Design review of an antibody Fv against holo-[acyl-carrier-protein] synthase

The starting design was an antibody Fv that sat against a gammaproteobacterial holo-[acyl-carrier-protein] synthase mainly through its heavy chain. All structures and binding changes described here were predicted by computation, and none was measured in the lab.

Target: MIGIGTDIVEIERVEAVWRRHQERFERRILTPDEVRICRARTQPWRYLAKRFAAKEAIAKSMGTGIGIALSWQDIELRAAPSGAPVVHLSPRGSALARKKGGSRVLLSLSDERAYAVAFAVLLA

Starting design: VH: QVQLVQSGAEVKKPGASVKVSCKAFGYLFDLYYMHWVRQAPGQGLEWVGWIFPLLGTTRYAQKFQGRVTMTRDTSISTAYMELSRLRSDDTAVYYCAREPWDILDARSSWGQGTMVTVSS VL: DIQMTQSPSSVSASVGDRVTIACQASQYIDDALNWYQQRPGKAPQLLIYKADSLGSGVPSRFSGSGSGTDFTLTINSLQPEDFATYYCQQEYDGLATFGGGTKLEIK

Co-folded model of the target and the binder:
């Protein structure tokens, strides 16, 4: 285990931001493929909250946080056939992980009515 | 257009506190890191810390740990930096700056600066 | 902690000259380096982000290069308005560390 990160976000807070900005908020946080999935949801702000928490947790596990070294667009969450979240890093995100001594990131997501929580581990 | 407007100059005595505000216009305030950077007269730029407004999370330069507090009020798109137990070497211009990779307008990513003078 | 070292601390040059300013990081920072220009009495302005990308409205005579630990800012045809101080800044470790600055004086 090279690094660990966790994040929790209040869903109502994300909803308020989404209602003011919608598409601009989505495009800031989500990759194009994630935007398509987000817009298919009945409550897009809940999808956004989980992705936001996940990407923050992943960036923490990498030791950088979100910034010019590792941006929102460098991280994409996909689904395994089981429905479990799978982390996909861009080429430069993968290179950053390797420089830290890591090979891949594991992620767990959970949410309640009020909160979304993410837990990420950078593995060797 | 992105614009950051800071509160006016302050004169303080040693031991006091100062709170500088930075009101943001023209972008998604909640979603961009806001940095605070200071510059003593005739000196270089010194990073103080950042705040991420959506969550209110912060990170401070080690030298300011325990003396600086960064907050925000997202309802009015305003960030704040409070520095306590002021010393004469805290005399500087204090800038707020939005993170630099937005392609809209690089010249609008820094506030105009707030001069804080600490003297007896 | 990552430390940023700029050289030279000052440089004097003539209009039309090519000027190169160096910035060195104490550790690898990939391409997570920005360059700023600060004219006297003004707030800093972004010139270069991510080592080699021009900021909005920045003239093409400015260019940046490097990755890892060694970075350069180049001004290919110095103009009178380029009189200023130049700073590099890294953002690799969740912090934002500035170099000491390079003052460019025009003869």
């Amino acid at each position: 285990m090279i690094g660990i990160g966790t994040d929790i976000v209040e869903i109502e807070r994300v909803e308020a931001v989404w209602r003011r900005h919608q598409e601009r908020f989505e495009r800031r946080i989500l990759t194009p493929d994630e935007v398509r999935i987000c817009r298919a949801r009945t409550q897009p702000w809940r999808y956004l909250a989980k992705r936001f928490a996940a990407k923050e947790a992943i960036a923490k596990s990498m030791g950088t946080g979100i910034g010019i070294a590792l941006s929102w667009q460098d991280i994409e969450l996909r689904a395994a056939p089981s429905g479990a979240p799978v982390v996909h890093l861009s080429p430069r995100g993968s290179a950053l992980a390797r420089k830290k001594g890591g090979s891949r990131v594991l992620l767990s997501l959970s949410d309640e009515r009020a909160y979304a929580v993410a837990f990420a581990v950078l593995l060797a | 257009q992105v614009q950051l407007v800071q509160s006016g100059a302050e004169v303080k005595k040693p031991g006091a506190s100062v709170k500088v505000s930075c009101k943001a216009f023209g972008y998604l305030f909640d979603l961009y890191y806001m940095h605070w950077v200071r510059q003593a007269p005739g000196q270089g730029l010194e990073w103080v810390g950042w705040i991420f407004p959506l969550l209110g999370t912060t990170r401070y330069a080690q030298k300011f740990q325990g003396r600086v507090t960064m907050t925000r009020d997202t309802s009015i798109s305003t960030a704040y930096m409070e520095l306590s137990r002021l010393r004469s070497d805290d005399t500087a211009v204090y800038y707020c700056a939005r993170e630099p990779w937005d392609i809209l307008d690089a010249r609008s990513s820094w506030g105009q600066g707030t001069m804080v003078t600490v003297s007896s | 902690d990552i430390q940023m070292t700029q050289s030279p601390s000052s440089v004097s040059a003539s209009v039309g000259d090519r000027v190169t300013i160096a910035c060195q990081a104490s550790q690898y920072i990939d391409d997570a380096l920005n360059w700023y220009q600060q004219r006297p009495g003004k707030a800093p302005q972004l010139l270069i982000y991510k080592a080699d990308s021009l900021g909005s409205g920045v003239p093409s005579r400015f260019s940046g290069s490097g990755s890892g630990t060694d970075f350069t800012l180049t001004i290919n045809s110095l103009q009178p308005e380029d009189f200023a101080t130049y700073y590099c800044q890294q953002e690799y470790d969740g912090l934002a560390t500035f170099g000491g600055g390079t003052k460019l004086e025009i003869k």

Numbering runs sequentially along each chain and follows no antibody scheme. In CDR-H1, heavy-chain L28 lay against target H21 and R24, heavy-chain D30 paired with target R13 and R20, and heavy-chain L31 rested on target F25 and R28. In CDR-H2, heavy-chain F52, L54 and L55 gathered around the target's own F52. Heavy-chain Y33 and W101 joined light-chain E91 and G94 along the target loop from T64 to I68, while light-chain Y92 reached target L96. Each round was compared with the parent, meaning the best design up to that point.

Round 1 put heavy-chain L31S and light-chain D93L on the binder, and predicted binding went down against the parent. Heavy-chain L31 had covered target F25 and R28, whereas light-chain D93 only grazed target G63 and T64. The variant could not be placed reliably. Serine probably gave up useful nonpolar surface, though either mutation could have been responsible.

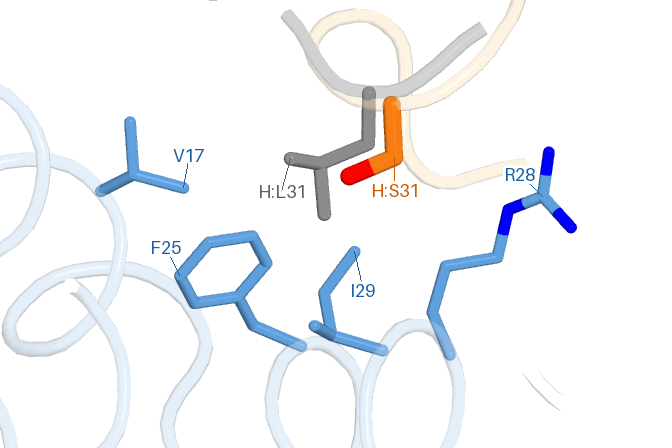
Heavy-chain L31S, with the old side chain in gray, the new one in orange and target V17, F25, R28 and I29 in blue. Only one of the repeated predictions is pictured each time, with dashes for its possible hydrogen bonds; the description keeps to bonds found in a majority of the models.

With heavy-chain L54D and E99D in place in round 2, predicted binding fell. Heavy-chain L54 had leaned on target R13 and F52 and made a backbone hydrogen bond to that arginine, while heavy-chain E99 had no consistent partner. No dependable pose emerged, but a carboxylate plausibly suited the target's phenyl ring poorly, even with an arginine nearby.

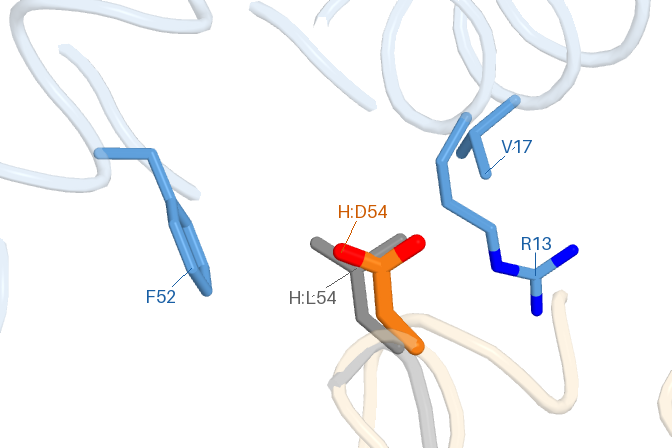
Heavy-chain L54D, laid onto the parent's pose, beside target R13, V17 and F52.

In round 3, heavy-chain L55W and light-chain L33F rendered the Fv a weaker predicted binder. Heavy-chain L55 had fitted against target V9 and F52, and light-chain L33 had made no lasting contact. The new pose was uncertain, so crowding by the larger indole was only a possible explanation.

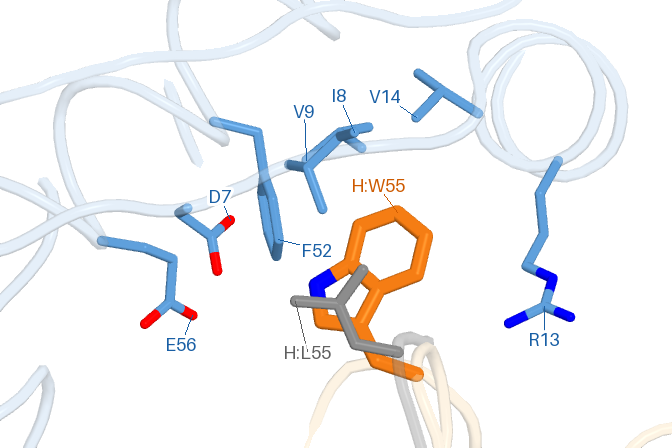
Heavy-chain L55W among target residues including V9, R13, F52 and E56.

With heavy-chain Y33L and light-chain N34D in round 4, modelled binding came out weaker than the parent's. The tyrosine had rested on target I66, and the asparagine had brushed target I68. Both mutations thus bordered the same target loop, but without a trustworthy pose their effects on it remained unknown.

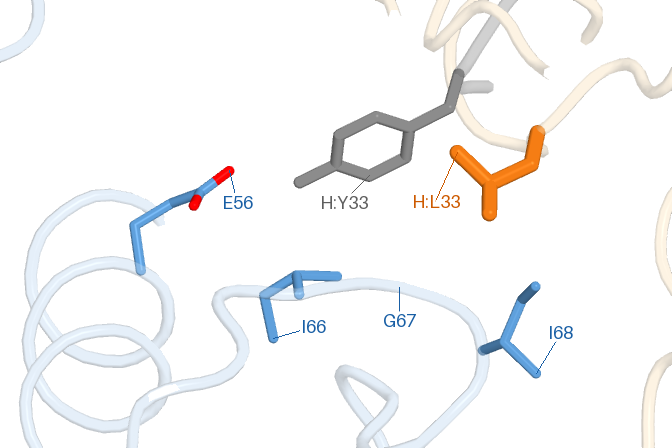
Heavy-chain Y33L near target E56, I66, G67 and I68.

Round 5 tried heavy-chain L55Y with light-chain D30P, and predicted affinity decreased. The light-chain aspartate had held no regular contact, and the variant's placement was again unclear. A second aromatic replacement for heavy-chain L55 had now lost, suggesting that the spot by target V9 and F52 preferred leucine, although neither ring was tested alone.

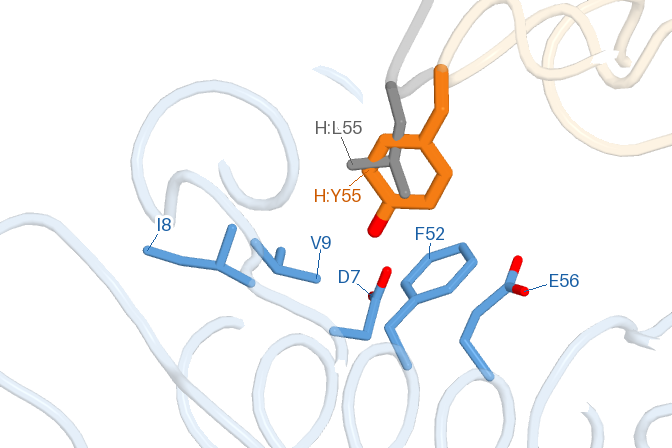
Heavy-chain L55Y beside target D7, I8, V9, F52 and E56.

Round 6 put heavy-chain L28I and light-chain G94Q on the binder, and predicted binding went far up. The isoleucine met target H21 and R24 just as leucine had. In CDR-L3, the glycine's backbone hydrogen bond with target T64 gave way to a glutamine that lay on target G65 and hydrogen-bonded to the backbone of target I66. Heavy-chain Y33 lost its contact with that residue. A side-chain amide suits exposed loop backbone, making glutamine the likelier contributor, though it was not isolated. Both mutations were carried forward.

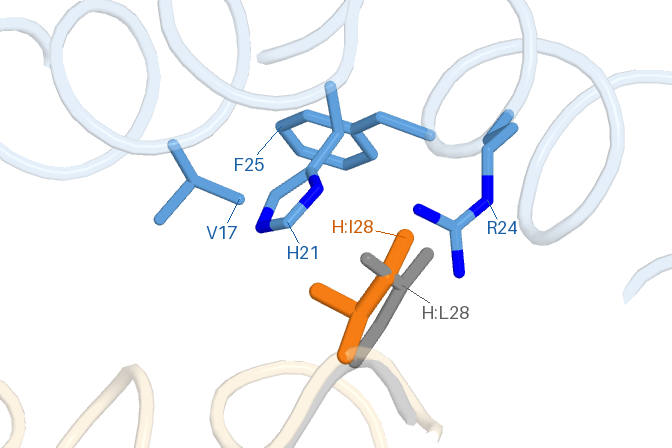
Heavy-chain L28I with target V17, H21, R24 and F25.

With heavy-chain W101Y and I103P in place in round 7, predicted binding rose. In the parent, the tryptophan had touched target G67, I68 and S71, and tyrosine kept the latter two. Proline only skimmed target Q73, where isoleucine had packed. These contacts did not explain the gain, though proline may have steadied CDR-H3. This variant became the parent.

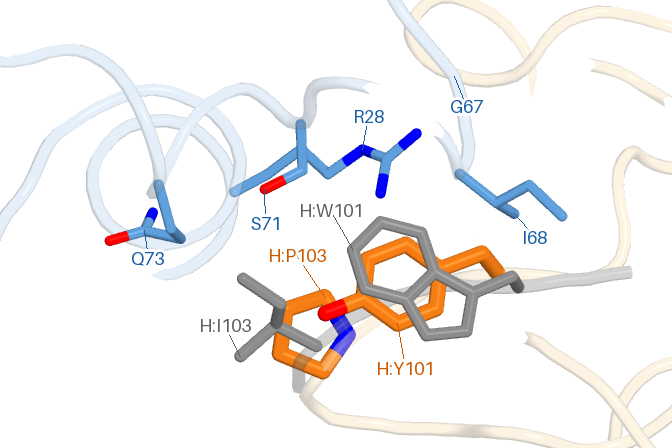
Heavy-chain W101Y and I103P with target R28, G67, I68, S71 and Q73.

In round 8, heavy-chain G56Y and light-chain Y92F rendered the binder neither more nor less potent in prediction. The new heavy-chain tyrosine reached target R13, which glycine had not. The phenylalanine kept the old ring's contacts with target T64, A69 and L96, suggesting that the hydroxyl mattered little. Neither mutation was kept.

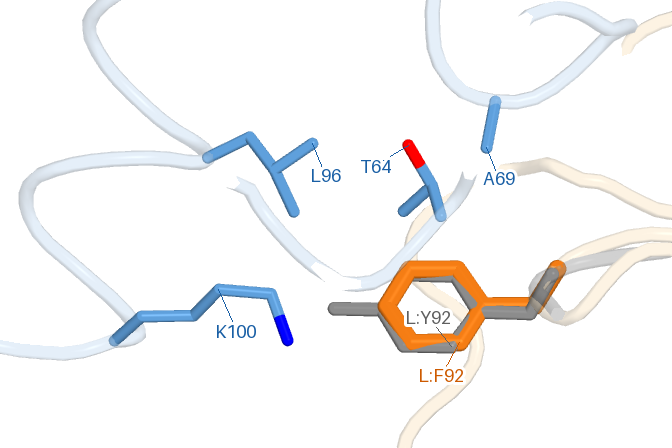
Light-chain Y92F with target T64, A69, L96 and K100.

With light-chain K50D and Y92N in round 9, computed binding came out far weaker than the parent's. The aspartate removed a positive charge near target R92 but scarcely reached that residue. The asparagine lost the tyrosine's hold on target T64, A69 and L96. Light-chain Y28, D31 and A32 also let go of target K99, R92 and A69, respectively, so the ring may have supported a wider patch.

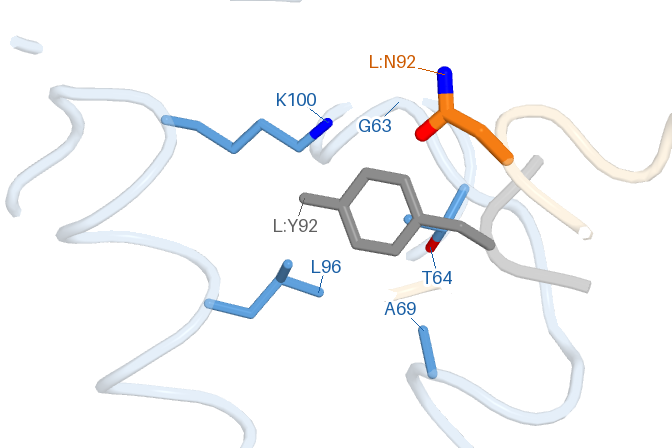
Light-chain Y92N with target G63, T64, A69, L96 and K100.

Round 10 tried heavy-chain Y32W and Y33V, and predicted affinity decreased sharply. Tryptophan preserved the contact with target R28. Heavy-chain Y33 by then hydrogen-bonded to target E56, which valine could not do, and the valine lay against target G67 instead. The pose shifted, with contacts to target V9, A69 and R92 lost. Together with round 4, this hinted that an aliphatic side chain could not stand in for that tyrosine.

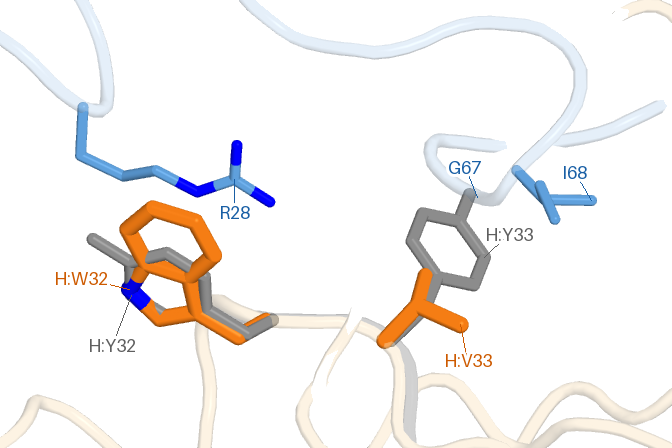
Heavy-chain Y33V and Y32W near target R28, G67 and I68, with the parent laid onto the variant's pose.

Round 11 put heavy-chain L31F and F52K on the binder, and predicted binding went far down. The new phenylalanine retained the leucine's contacts and added target H21 and R24. The lysine traded ring packing on target F52 for a salt bridge with target E56, and neighboring contacts rearranged. The new ion pair apparently did not compensate, perhaps because a charge is costly within a nonpolar cluster.

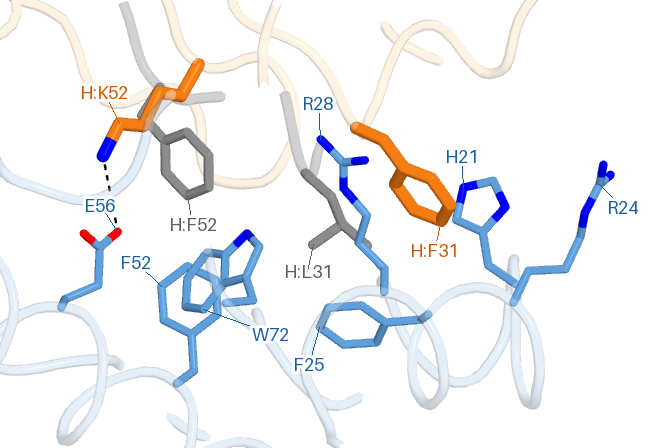
Heavy-chain L31F and F52K among target residues including F25, R28, F52 and E56.

With light-chain S53T and Y92F in place in round 12, predicted binding stayed level. Neither serine nor threonine engaged the target, and phenylalanine again held target T64, A69 and L96. A salt bridge from heavy-chain D102 to target R28 disappeared at no evident cost. The parent was retained.

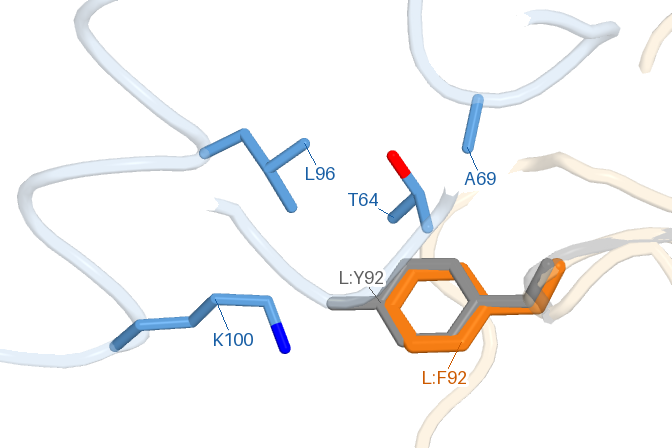
Light-chain Y92F beside target T64, A69, L96 and K100.

In round 13, light-chain A32I and Y92V rendered the Fv a much weaker predicted binder. The alanine had nestled against target I68 and A69, whereas isoleucine merely grazed target T64. Valine kept none of the tyrosine's contacts, and light-chain D31 lost its salt bridge with target R92. The missing ring echoed round 9, but added bulk in place of alanine could also have displaced the light chain.

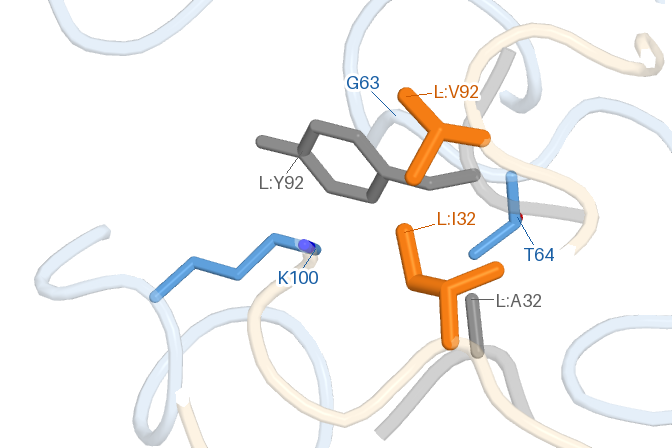
Light-chain A32I and Y92V near target G63, T64 and K100, with the parent laid onto the variant's pose.

With heavy-chain E99R and light-chain D31I in round 14, modelled binding came out about equal to the parent's. The glutamate had paired with target R28 and the aspartate with target R92. Both salt bridges vanished, as did the contact between light-chain A32 and target A69. Those interactions therefore seemed dispensable, and probably did not by themselves explain the earlier large drops. The mutations were not carried forward.

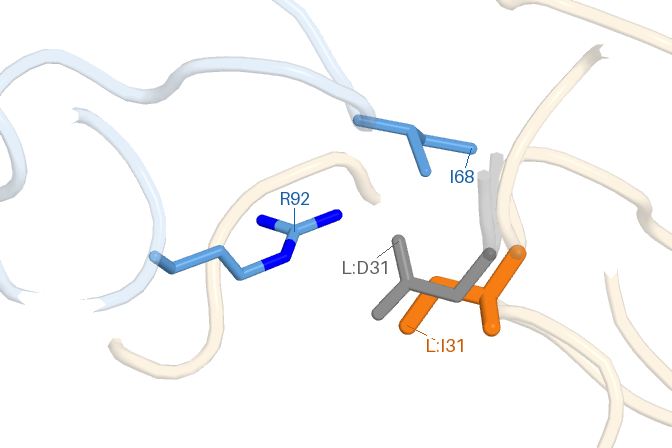
Light-chain D31I with target I68 and R92.

Round 15 tried heavy-chain F52I with light-chain A32D, and predicted affinity decreased greatly. Isoleucine hardly reached target F52, against which the ring had sat. Aspartate kept the alanine's contacts but brought a charge to nonpolar target I68 and A69. Light-chain Q94 lost its hydrogen bond to the target I66 backbone, while heavy-chain Y33 gained one. Either mutation could plausibly have caused the drop.

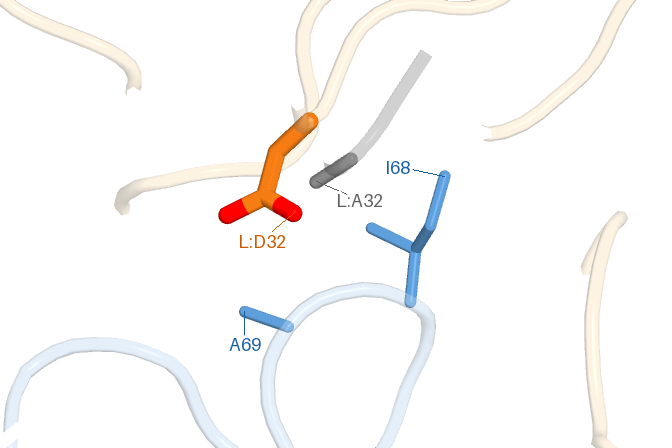
Light-chain A32D with target I68 and A69.

Round 16 put light-chain K50Q and Q94L on the binder, and predicted binding went steeply down. Replacing the lysine again removed a like charge near target R92, leaving only glancing contacts. Leucine still lay on target T64 and G65, but its side chain could not hydrogen-bond to the target I66 backbone. That bond was a likely cause, although both variants lacking light-chain K50 had fared badly.

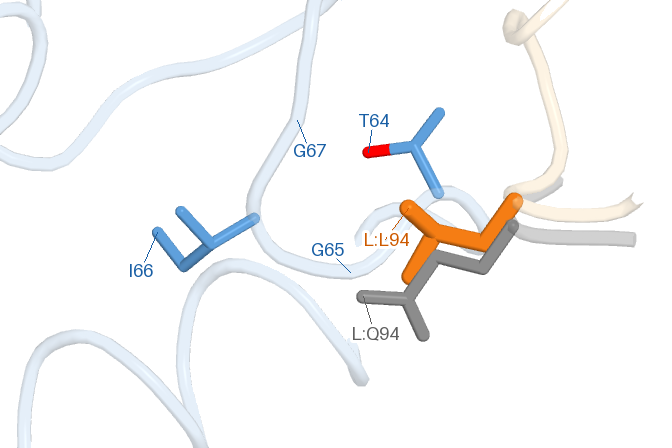
Light-chain Q94L along target T64, G65, I66 and G67.

With heavy-chain D30E and light-chain Y28W in place in round 17, predicted binding rose. Glutamate preserved the aspartate's contact with target V17 and its salt bridge with target R20. Tryptophan kept the tyrosine's contact with target K99 and extended to target L96, and heavy-chain Y101 gained a backbone hydrogen bond to target R28. Broader coverage of the target helix by the indole may have helped, though the mutations were not separated. Both were kept.

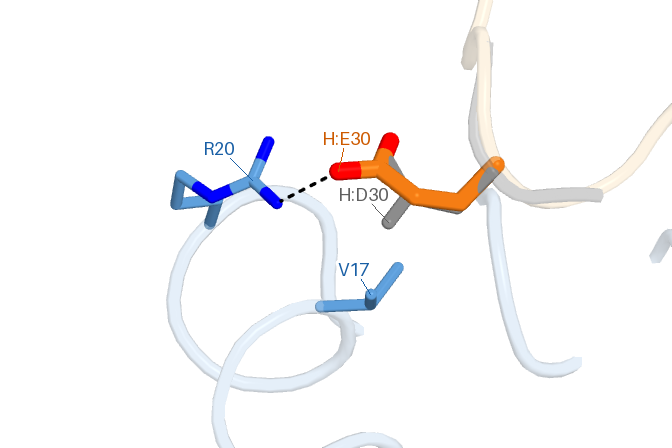
Heavy-chain D30E with target V17 and R20.

The round 17 variant was the best overall, with predicted binding far above the start and a confidently modelled interface. It carried heavy-chain L28I, D30E, W101Y and I103P, and light-chain Y28W and G94Q.

Final design: VH: QVQLVQSGAEVKKPGASVKVSCKAFGYIFELYYMHWVRQAPGQGLEWVGWIFPLLGTTRYAQKFQGRVTMTRDTSISTAYMELSRLRSDDTAVYYCAREPYDPLDARSSWGQGTMVTVSS VL: DIQMTQSPSSVSASVGDRVTIACQASQWIDDALNWYQQRPGKAPQLLIYKADSLGSGVPSRFSGSGSGTDFTLTINSLQPEDFATYYCQQEYDQLATFGGGTKLEIK

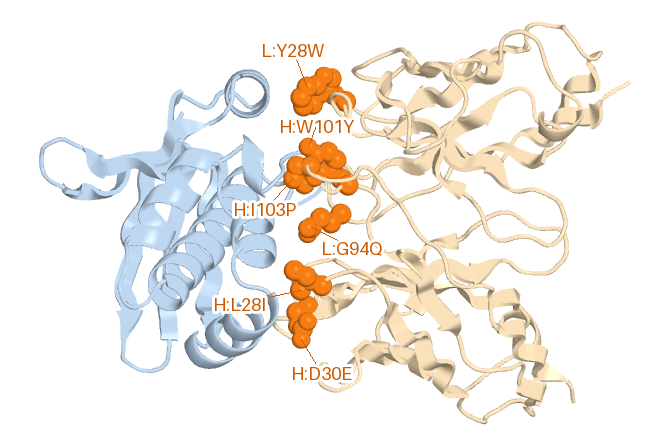
The whole final complex, with the target in pale blue, the binder in pale orange and side chains that differ from the start as orange spheres.

Because mutations came in pairs, preferences at single positions remained inferences. On the heavy chain, the predictions favored a nonpolar cluster around target F52, with phenylalanine at position 52 and leucines at 54 and 55. They also favored heavy-chain L31 against target F25 and R28, heavy-chain Y33 within hydrogen-bonding reach of target E56, an acid at heavy-chain 30 facing target R20, and heavy-chain Y101 together with P103.

On the light chain, the predictions favored glutamine at 94 to bond with the target I66 backbone, a small nonpolar residue at 32, and aromatic rings at 28 and 92 near the target helix bearing L96 and K99. Tyrosine and phenylalanine served about equally at light-chain 92. They disfavored variants that put charge into the CDR-H2 cluster, enlarged heavy-chain L55, replaced light-chain K50, or removed the ring from heavy-chain Y33, heavy-chain F52 or light-chain Y92. Overall, fitted packing and hydrogen bonding to the target loop appeared to matter more to predicted binding than the salt bridges to target R28 and R92.